The target was a bacterial protein known as a DUF4388 domain-containing protein, and the sequence used may represent just one of its domains. The binder was a 74-residue minibinder built from three helices.

Target sequence: MTRRFEGKTGLEPVVEILRAAGYWAYSLYGDDGRWLVACDTEAGRVDVRLGSDGYLVEVWDVSPGLFYDEEDNRRRLVRERLARLTLIRLSETIRRAPMEPGEEFLSDLWWDDNEHGVGARLRLEIPFSASGQLPTLVAMLLEQLNALIARVEERLLD

Starting binder sequence: MIRELIRRLAEIAKEIAKERGDYEALGLYRMVRRSLNLTDEKLEKYLRKFLRIFERLFPDDADEVKDIVEELER

The predicted pose of the binder on its target:
């Protein structure tokens, strides 16, 4: 058996657990040449990857059209540049909230040029033994993601 | 009153996303829904922006938001 399918097999419990909780989870072969479990939800995108010591759980979204209705292209470009600088500074000041021992939490923000909006990503690393907590952790991360994006959007539209 | 209109727009975008599998509608739904976390002072401005985005993205569905536009202009 070749090694190219080891990542897919290692993620089968994730697909099963998330589907049992009602998520439309599926396996996806990523652009980086590695398998992941993905699902699109009303609250955002979920990606779960296999790491060396556990699962890498990532939730993200791009909020479309924050400045889409700006008719003046020059004004739009200036506001988008200011948004990029603001997002970089906010990312530097966002603090990791403690989770459980062995979990690692990271956040990232970016300006998405194609959507003219805010991208946000929350990443949580959990041990393999915590796989049963995935549906609860995904729901929590999606809720936190939406609250984060809303706070950032409020700041950018002031 | 503005929060009710925002909730109604969110439901419209959600139904479009569900019926058509439309990711732009799903994205609009999420953005409209997130605005409910904001203060009342900002909500009318956001609703007006969302309605313009809706009309840009879904010009053939203008009747779906007609009542919201009318109540906002009252």

The site on the target spanned strands, loops and helices. It included the strand-and-turn segment from D40 to R45, a stretch from D61 to E71 made mostly of loop, and the C-terminal region from N146 to D158, with R76, R79 and E115 nearby.

All structures and outcomes described here came from a model's predictions, and none from an experiment. In each round, a script made a few replacements in the template, meaning the best design up to that point, and the variant was compared with it. Replaced residues always belong to the binder. The first template was the starting design, which the model could not place on the target with confidence.

## Round 1: K14→F/R30→G/L38→I

K14 lay in helix 1, R30 in helix 2 and L38 in the loop that follows it. Without a reliable starting pose, none had a known partner on the target.

The variant came out behind in the prediction and was set aside. Its placement was also uncertain, so contacts could not explain the result. Glycine tends to destabilize helices, which may have contributed.

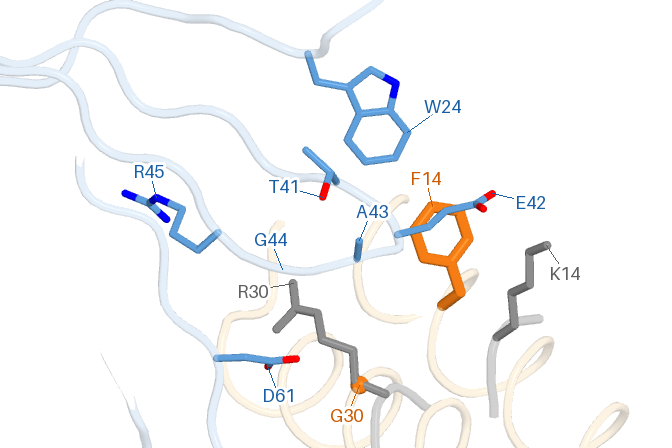
R30→G and K14→F near target residues T41 to R45 and D61, with old side chains in gray, new ones in orange and target residues in blue. In every panel, a dashed line is a polar contact in that particular model; some don't hold up in repeat predictions, and the text doesn't count them.

## Round 2: L26→I/R30→Y/L38→V

Two leucines, in helix 2 and the loop, became β-branched residues, while R30 traded its charge for an aromatic ring. The contacts of the original residues were unknown.

Predicted affinity fell, and the template stayed. No dependable interface emerged to show why, although isoleucine generally suits a helix less well than leucine.

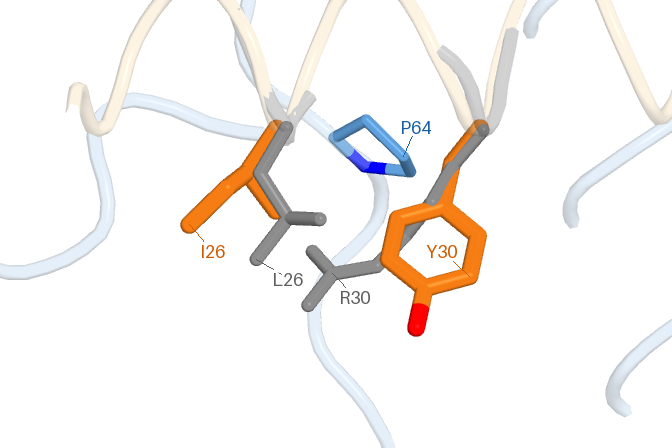
R30→Y and L26→I with target P64, the old binder overlaid on the new pose.

## Round 3: L26→D/K42→L

These replacements put an acid into helix 2 and took a positive charge from helix 3. Neither L26 nor K42 had an established contact.

This design was expected to be a weaker binder and was dropped. It too lacked a trustworthy pose. Both changes made the binder more negative, plausibly a drawback near a site with many acidic residues.

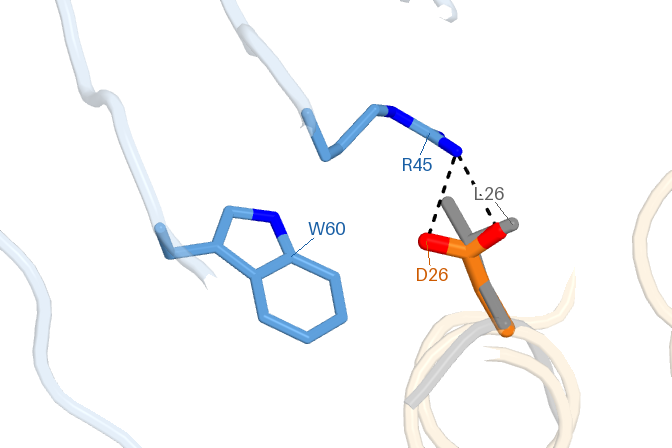
L26→D with target R45 and W60, the old binder overlaid on the new pose.

## Round 4: R34→I/R56→L

Arginines in helices 2 and 3, both without known partners, gave way to aliphatic side chains.

The prediction put the variant behind the starting design, which remained the template. The binding mode was still unresolved, so any cost of losing positive charge was conjecture.

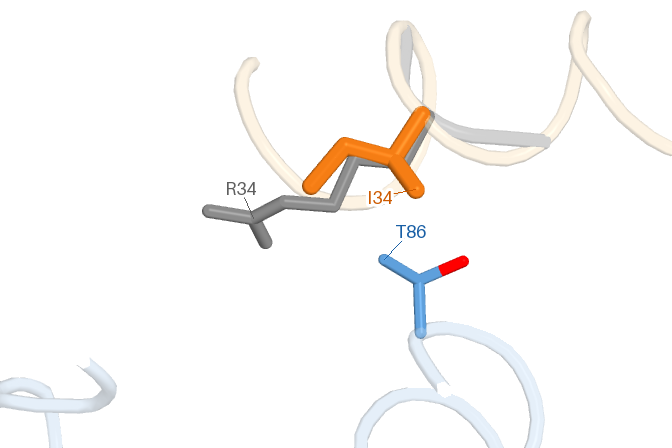
R34→I with target T86, the old binder overlaid on the new pose.

## Round 5: R30→Y/K49→Y/I53→T

Tyrosines replaced R30 in helix 2 and K49 in helix 3, and the neighboring I53 became smaller and more polar. What the original residues touched could not be determined.

Predicted affinity dropped, and none of the changes was kept. The model again settled on no reliable arrangement, leaving the cause open.

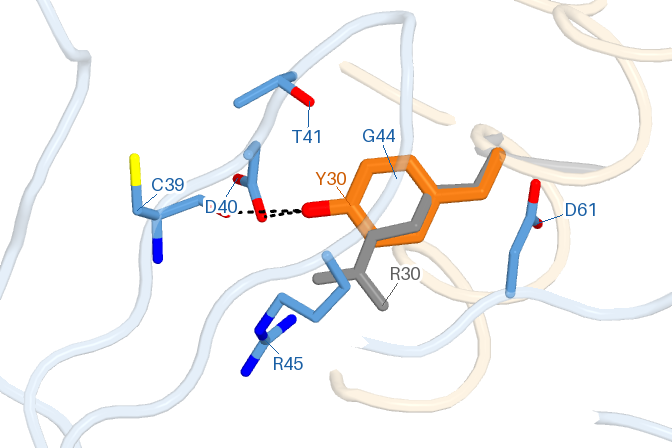
R30→Y with target C39, D40, T41, G44, R45 and D61, the old binder overlaid on the new pose.

## Round 6: E24→M/G27→A

Both positions lay near the start of helix 2, about one turn apart. Neither the glutamate nor the glycine had a defined contact.

Predicted affinity rose sharply, and this variant became the template. The binder now had a confident pose, with both M24 and A27 resting against target P64.

Proline offers a nonpolar ring that methionine and alanine can cover. Removing E24 may also have eased repulsion from the acidic site, and alanine probably steadied the helix better than glycine. Because the replacements came together, their shares could not be separated.

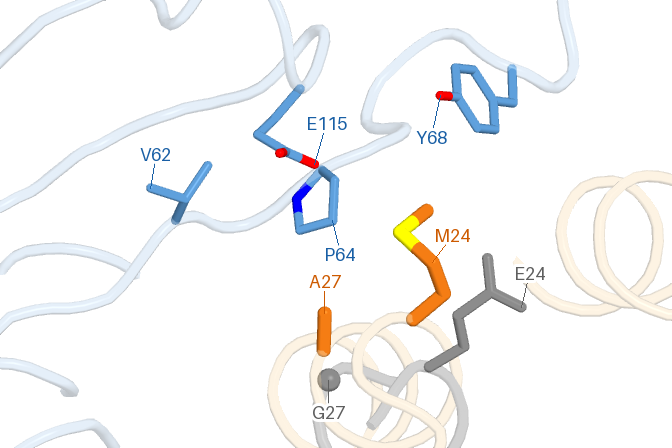
E24→M and G27→A with target V62, P64, Y68 and E115.

## Round 7: R30→H/L57→R

In the new template, R30 formed a salt bridge with target D61, hydrogen-bonded to the backbone of target T41 and E42, and lay along that turn as far as G44. L57, in helix 3, had no persistent contact.

The variant came out far behind in the prediction and was discarded. The confident pose disappeared. Histidine is shorter than arginine and mostly uncharged, so it probably could not hold both the turn and the acid, though the added arginine may have mattered too.

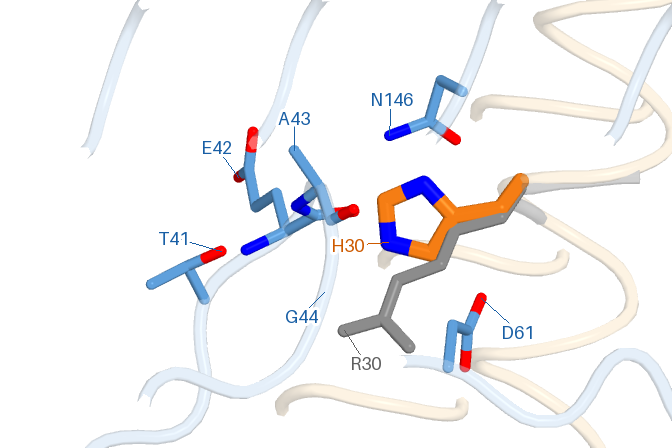
R30→H with target T41 to G44, D61 and N146, the variant overlaid on the earlier design's pose.

## Round 8: K42→N/L57→K

The binder's K42 made salt bridges with target E154 and D158, whereas L57 had no regular partner.

A weaker binder was predicted, so the template stood. The variant could not be positioned reliably. Neutral asparagine cannot form salt bridges, and a lysine at the other end of helix 3 apparently offered no compensation.

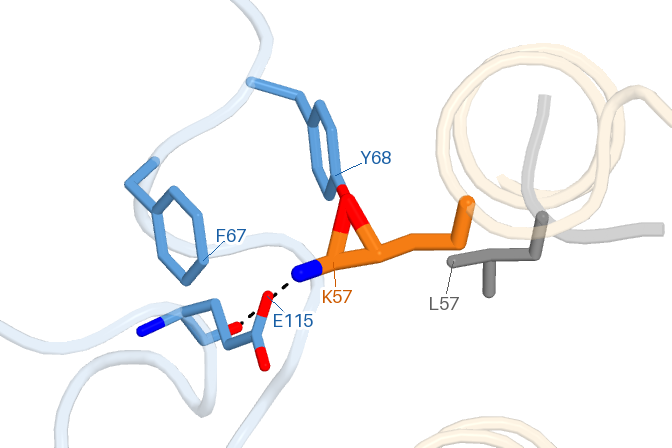
L57→K with target F67, Y68 and E115.

## Round 9: R30→F/Y46→R/R52→K

R30 linked the target's T41–G44 turn to D61. In helix 3, Y46 leaned on target L157, and R52 formed a salt bridge with target D69.

Predicted affinity fell steeply, and the variant was not kept. It had no well-defined pose. R30→F was the likeliest culprit, since phenylalanine has neither a charge nor side-chain hydrogen-bond donors. The triple change gave no separate verdict on the other two replacements.

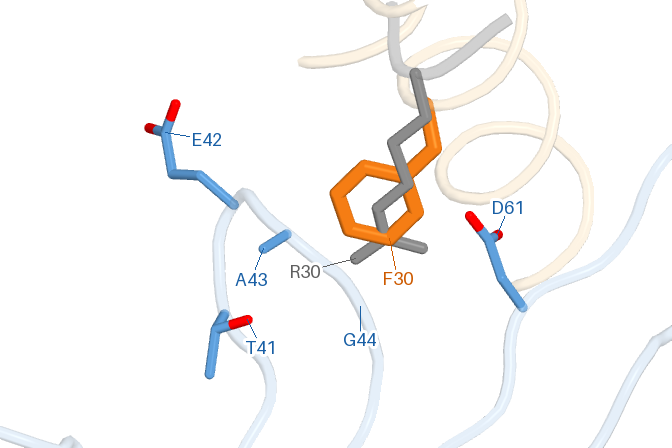
R30→F with target T41 to G44 and D61.

## Round 10: K14→W/K42→E/L57→I

The binder's K14 paired with target E42, and its K42 with target E154 and D158. L57 made no lasting contact.

The template stayed, as the variant came out behind in the prediction. W14 lay against target E42 and I57 reached target P64, but the new glutamate at binder position 42 had no stable partner. The added packing seemingly did not repay the lost salt bridges, and the charge reversal may have brought repulsion from the target's C-terminal acids.

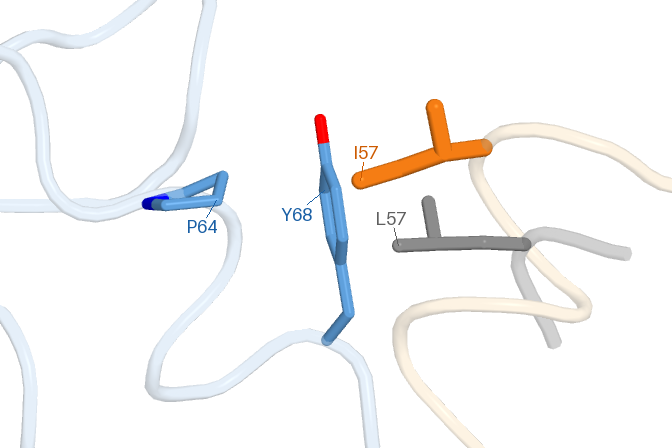
L57→I with target P64 and Y68.

## Round 11: M24→Q/R30→M

M24 covered target P64, while R30 engaged target D61 and the backbone of the T41–G44 turn.

This variant was expected to be a much weaker binder and went no further. Its position on the target became uncertain. Methionine mimics arginine's flexible stem but lacks its charged tip, suggesting that length alone was insufficient at position 30. The more polar Q24 may also have suited the proline less well.

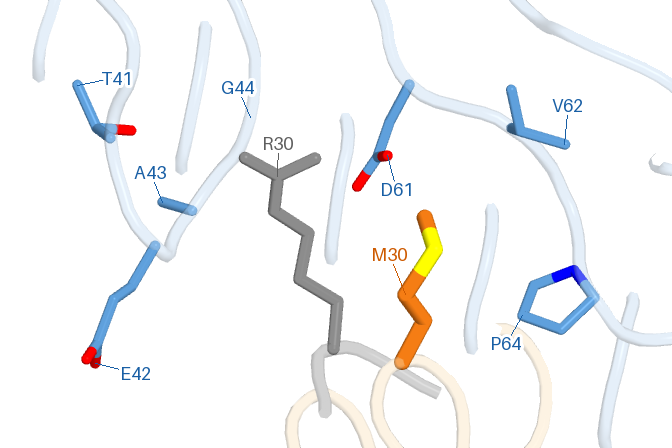
R30→M with target T41 to G44, D61, V62 and P64.

## Round 12: L26→F/K45→E

Both original residues were peripheral. L26 only grazed target T41 and E42, and the binder's K45 brushed target L157.

Predicted affinity plunged, the pose became unreliable, and the template was retained. Such faint contacts did not explain so large a loss. A rigid ring may have crowded the turn, or the new glutamate may have been repelled by the acids flanking target L157.

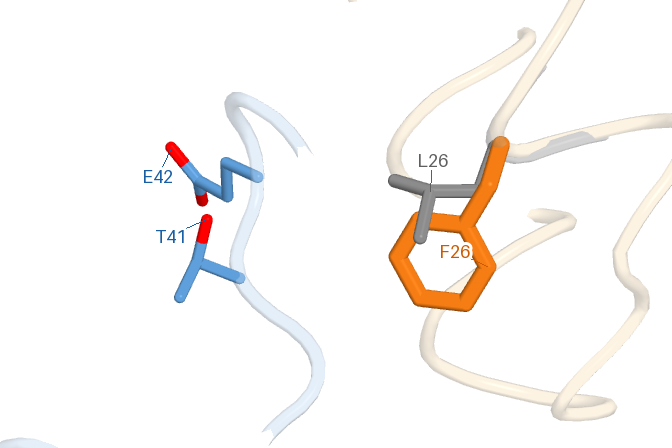
L26→F with target T41 and E42, the variant overlaid on the earlier design's pose.

## Round 13: R34→K/L38→H

R34 bridged target D61 and E153, hydrogen-bonded to target N146, and lay against target I149 and A150. L38 rested on target E154.

The prediction placed this variant far behind, and it was abandoned. No confident complex remained. Lysine preserves the charge but lacks arginine's broad guanidinium group, which can engage several partners at once. That could account for the loss, although H38 was not tested alone.

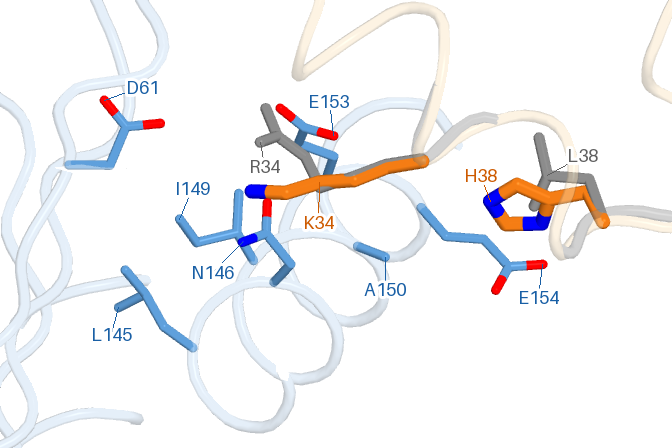
R34→K and L38→H with target D61, N146, I149, A150, E153 and E154, the variant overlaid on the earlier design's pose.

## Round 14: K18→Y/Y23→S/Y46→R

K18, in helix 1, had no consistent contact. Y23, in helix 2, lay against target R45 and hydrogen-bonded to target E115, while Y46 touched target L157.

The variant came out far ahead in the prediction and took over as the template. R46 kept the contact with target L157 and added a salt bridge to target D158. Y18 just reached target E42, and S23 had no steady partner.

Elsewhere, the binder's Y29 gained a hydrogen bond to target E42, and its K49 gained one to the backbone of target L157. Its L38 and K42 lost their interactions with target E154, and K49 no longer packed against target D69.

Arginine plausibly suited position 46 because its stem could cover a leucine while its tip met an acid, but its contribution was not isolated. The same replacement had appeared in round 9, where losing R30 may have masked any benefit.

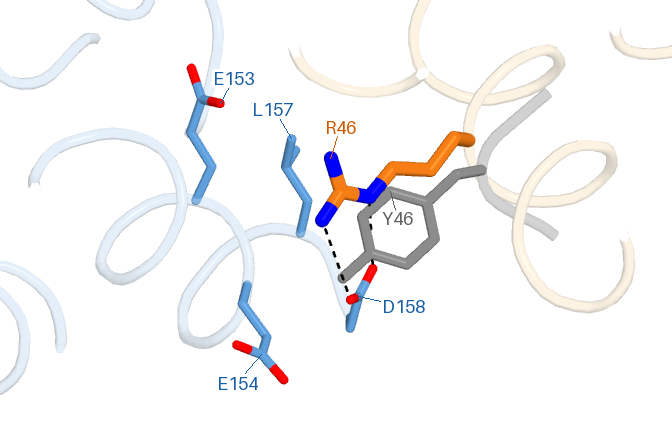
Y46→R with target E153, E154, L157 and D158.

## Round 15: R33→E/R34→F

These adjacent arginines sat in helix 2. R33 hydrogen-bonded to the backbone of target E42, while R34 engaged target D61, E153, N146 and I149.

A large fall in predicted affinity left the template unchanged. The model could no longer place the binder with confidence. Two positive charges had been removed and a negative one added opposite an acidic surface, and phenylalanine's bulk probably could not stand in for R34's polar network.

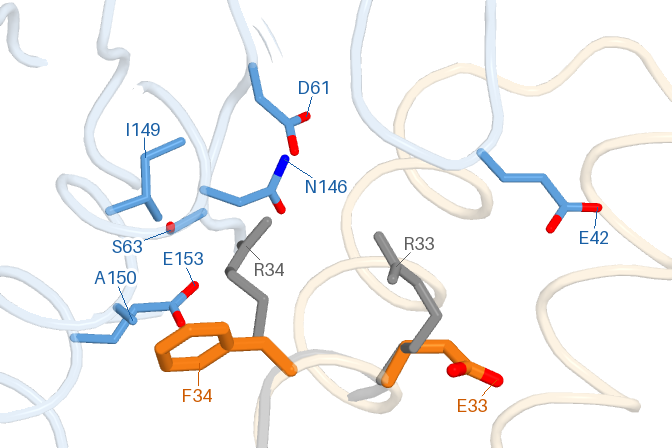
R34→F and R33→E with target E42, D61, S63, N146, I149, A150 and E153, the variant overlaid on the earlier design's pose.

## Round 16: K14→L/L26→M

K14 formed a salt bridge with target E42, and L26 sat against target D40.

The variant was expected to be a stronger binder, and both replacements were carried forward. L14 packed against target E42, while M26 extended along target D40, T41 and E42. The binder's Y18 now lay against target E42 and hydrogen-bonded to it, a bond Y29 no longer made. M31 left target E153, K49 lost its bond to the target L157 backbone, and R30 came close to the like-charged target R45.

Closer packing around the turn apparently outweighed these costs and the lost salt bridge. Flexible methionine may have followed this surface better than the branched, acidic or aromatic residues at position 26, although none was tested singly.

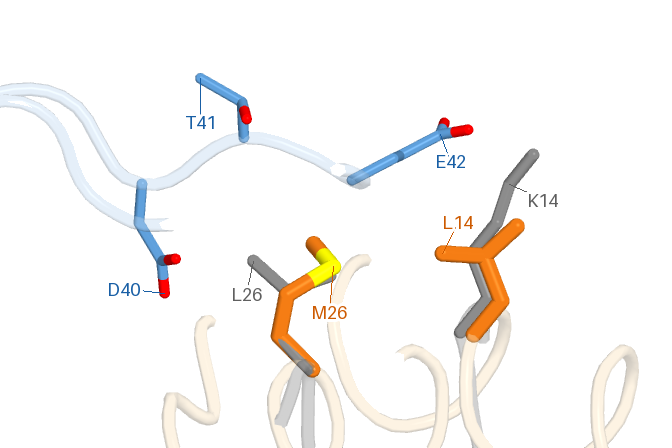
L26→M and K14→L with target D40, T41 and E42.

## Round 17: L14→F/K49→M/I53→M

L14 rested on target E42, and I53 on target G65 and Y68. K49 formed a salt bridge with target D69, hydrogen-bonded to the backbone of target L66 and touched target L157, though it also sat near the positive target R79.

Predicted affinity dropped heavily, and the variant was not adopted. M49 retained only the contact with target L157. M53 lay on target P64 and G65 but no longer on Y68. F14 scarcely reached target E42, the binder's Y18 lost its hold on that residue, and M26 left target T41, although M31 regained target E153.

The likely cost was twofold: methionine could not supply lysine's polar bonds, and the packing around the turn loosened.

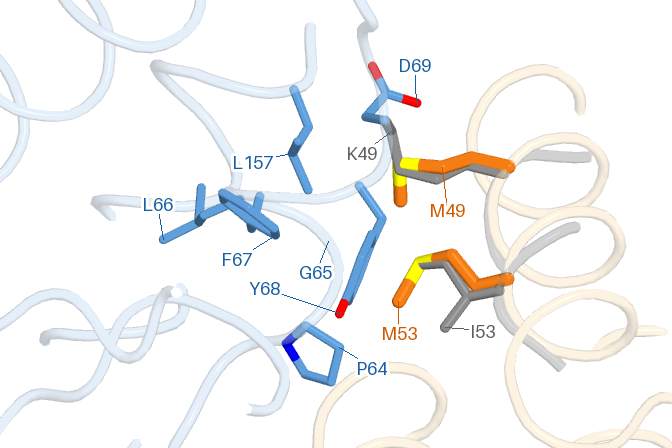
K49→M and I53→M with target P64 to D69 and L157.

## What the predictions favored

The best design overall was that of round 16, carrying K14→L/K18→Y/Y23→S/E24→M/L26→M/G27→A/Y46→R. It had a confidently modelled interface and came out far ahead of the starting design in the prediction.

Final binder sequence: MIRELIRRLAEIALEIAYERGDSMAMALYRMVRRSLNLTDEKLEKRLRKFLRIFERLFPDDADEVKDIVEELER

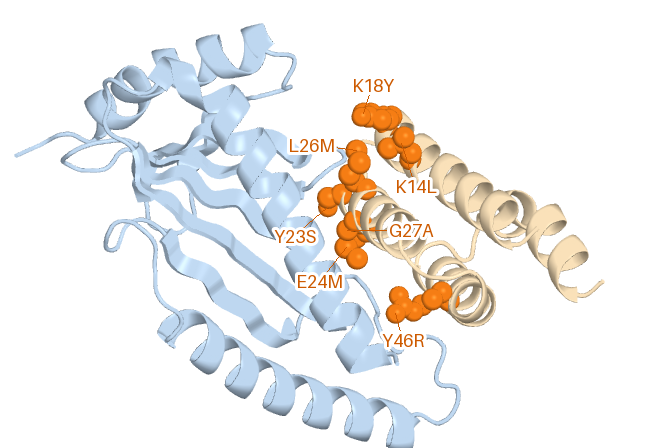
The final complex, with the target in pale blue, the binder in pale orange and side chains that differ from the start as orange spheres.

The predictions favored arginines at binder positions 30 and 34 as the center of the interface. R30 paired with target D40 and D61 and bonded to the T41 backbone, while R34 joined target D61, S63, N146 and E153. Along helix 3, they favored long, positive side chains: K42 and R46 toward the target's C-terminal acids, K49 toward target D69, and R52 toward target E71.

Around these charges, the preferred design had close nonpolar packing. A27, M31 and L57 covered target P64, and I53, R56 and L57 met target Y68. M24 ended up against target E115. At the target's D40–E42 segment, the model preferred the combination of L14, flexible M26 and hydrogen-bonding Y18.

Since every replacement was tested alongside others, the cautions for single positions remain inferences. The predictions argued against replacing R30 or R34, even with another basic residue, against adding acids at binder positions 33, 42 or 45, against removing the charge at 49, and against bulky rings at 14 or 26.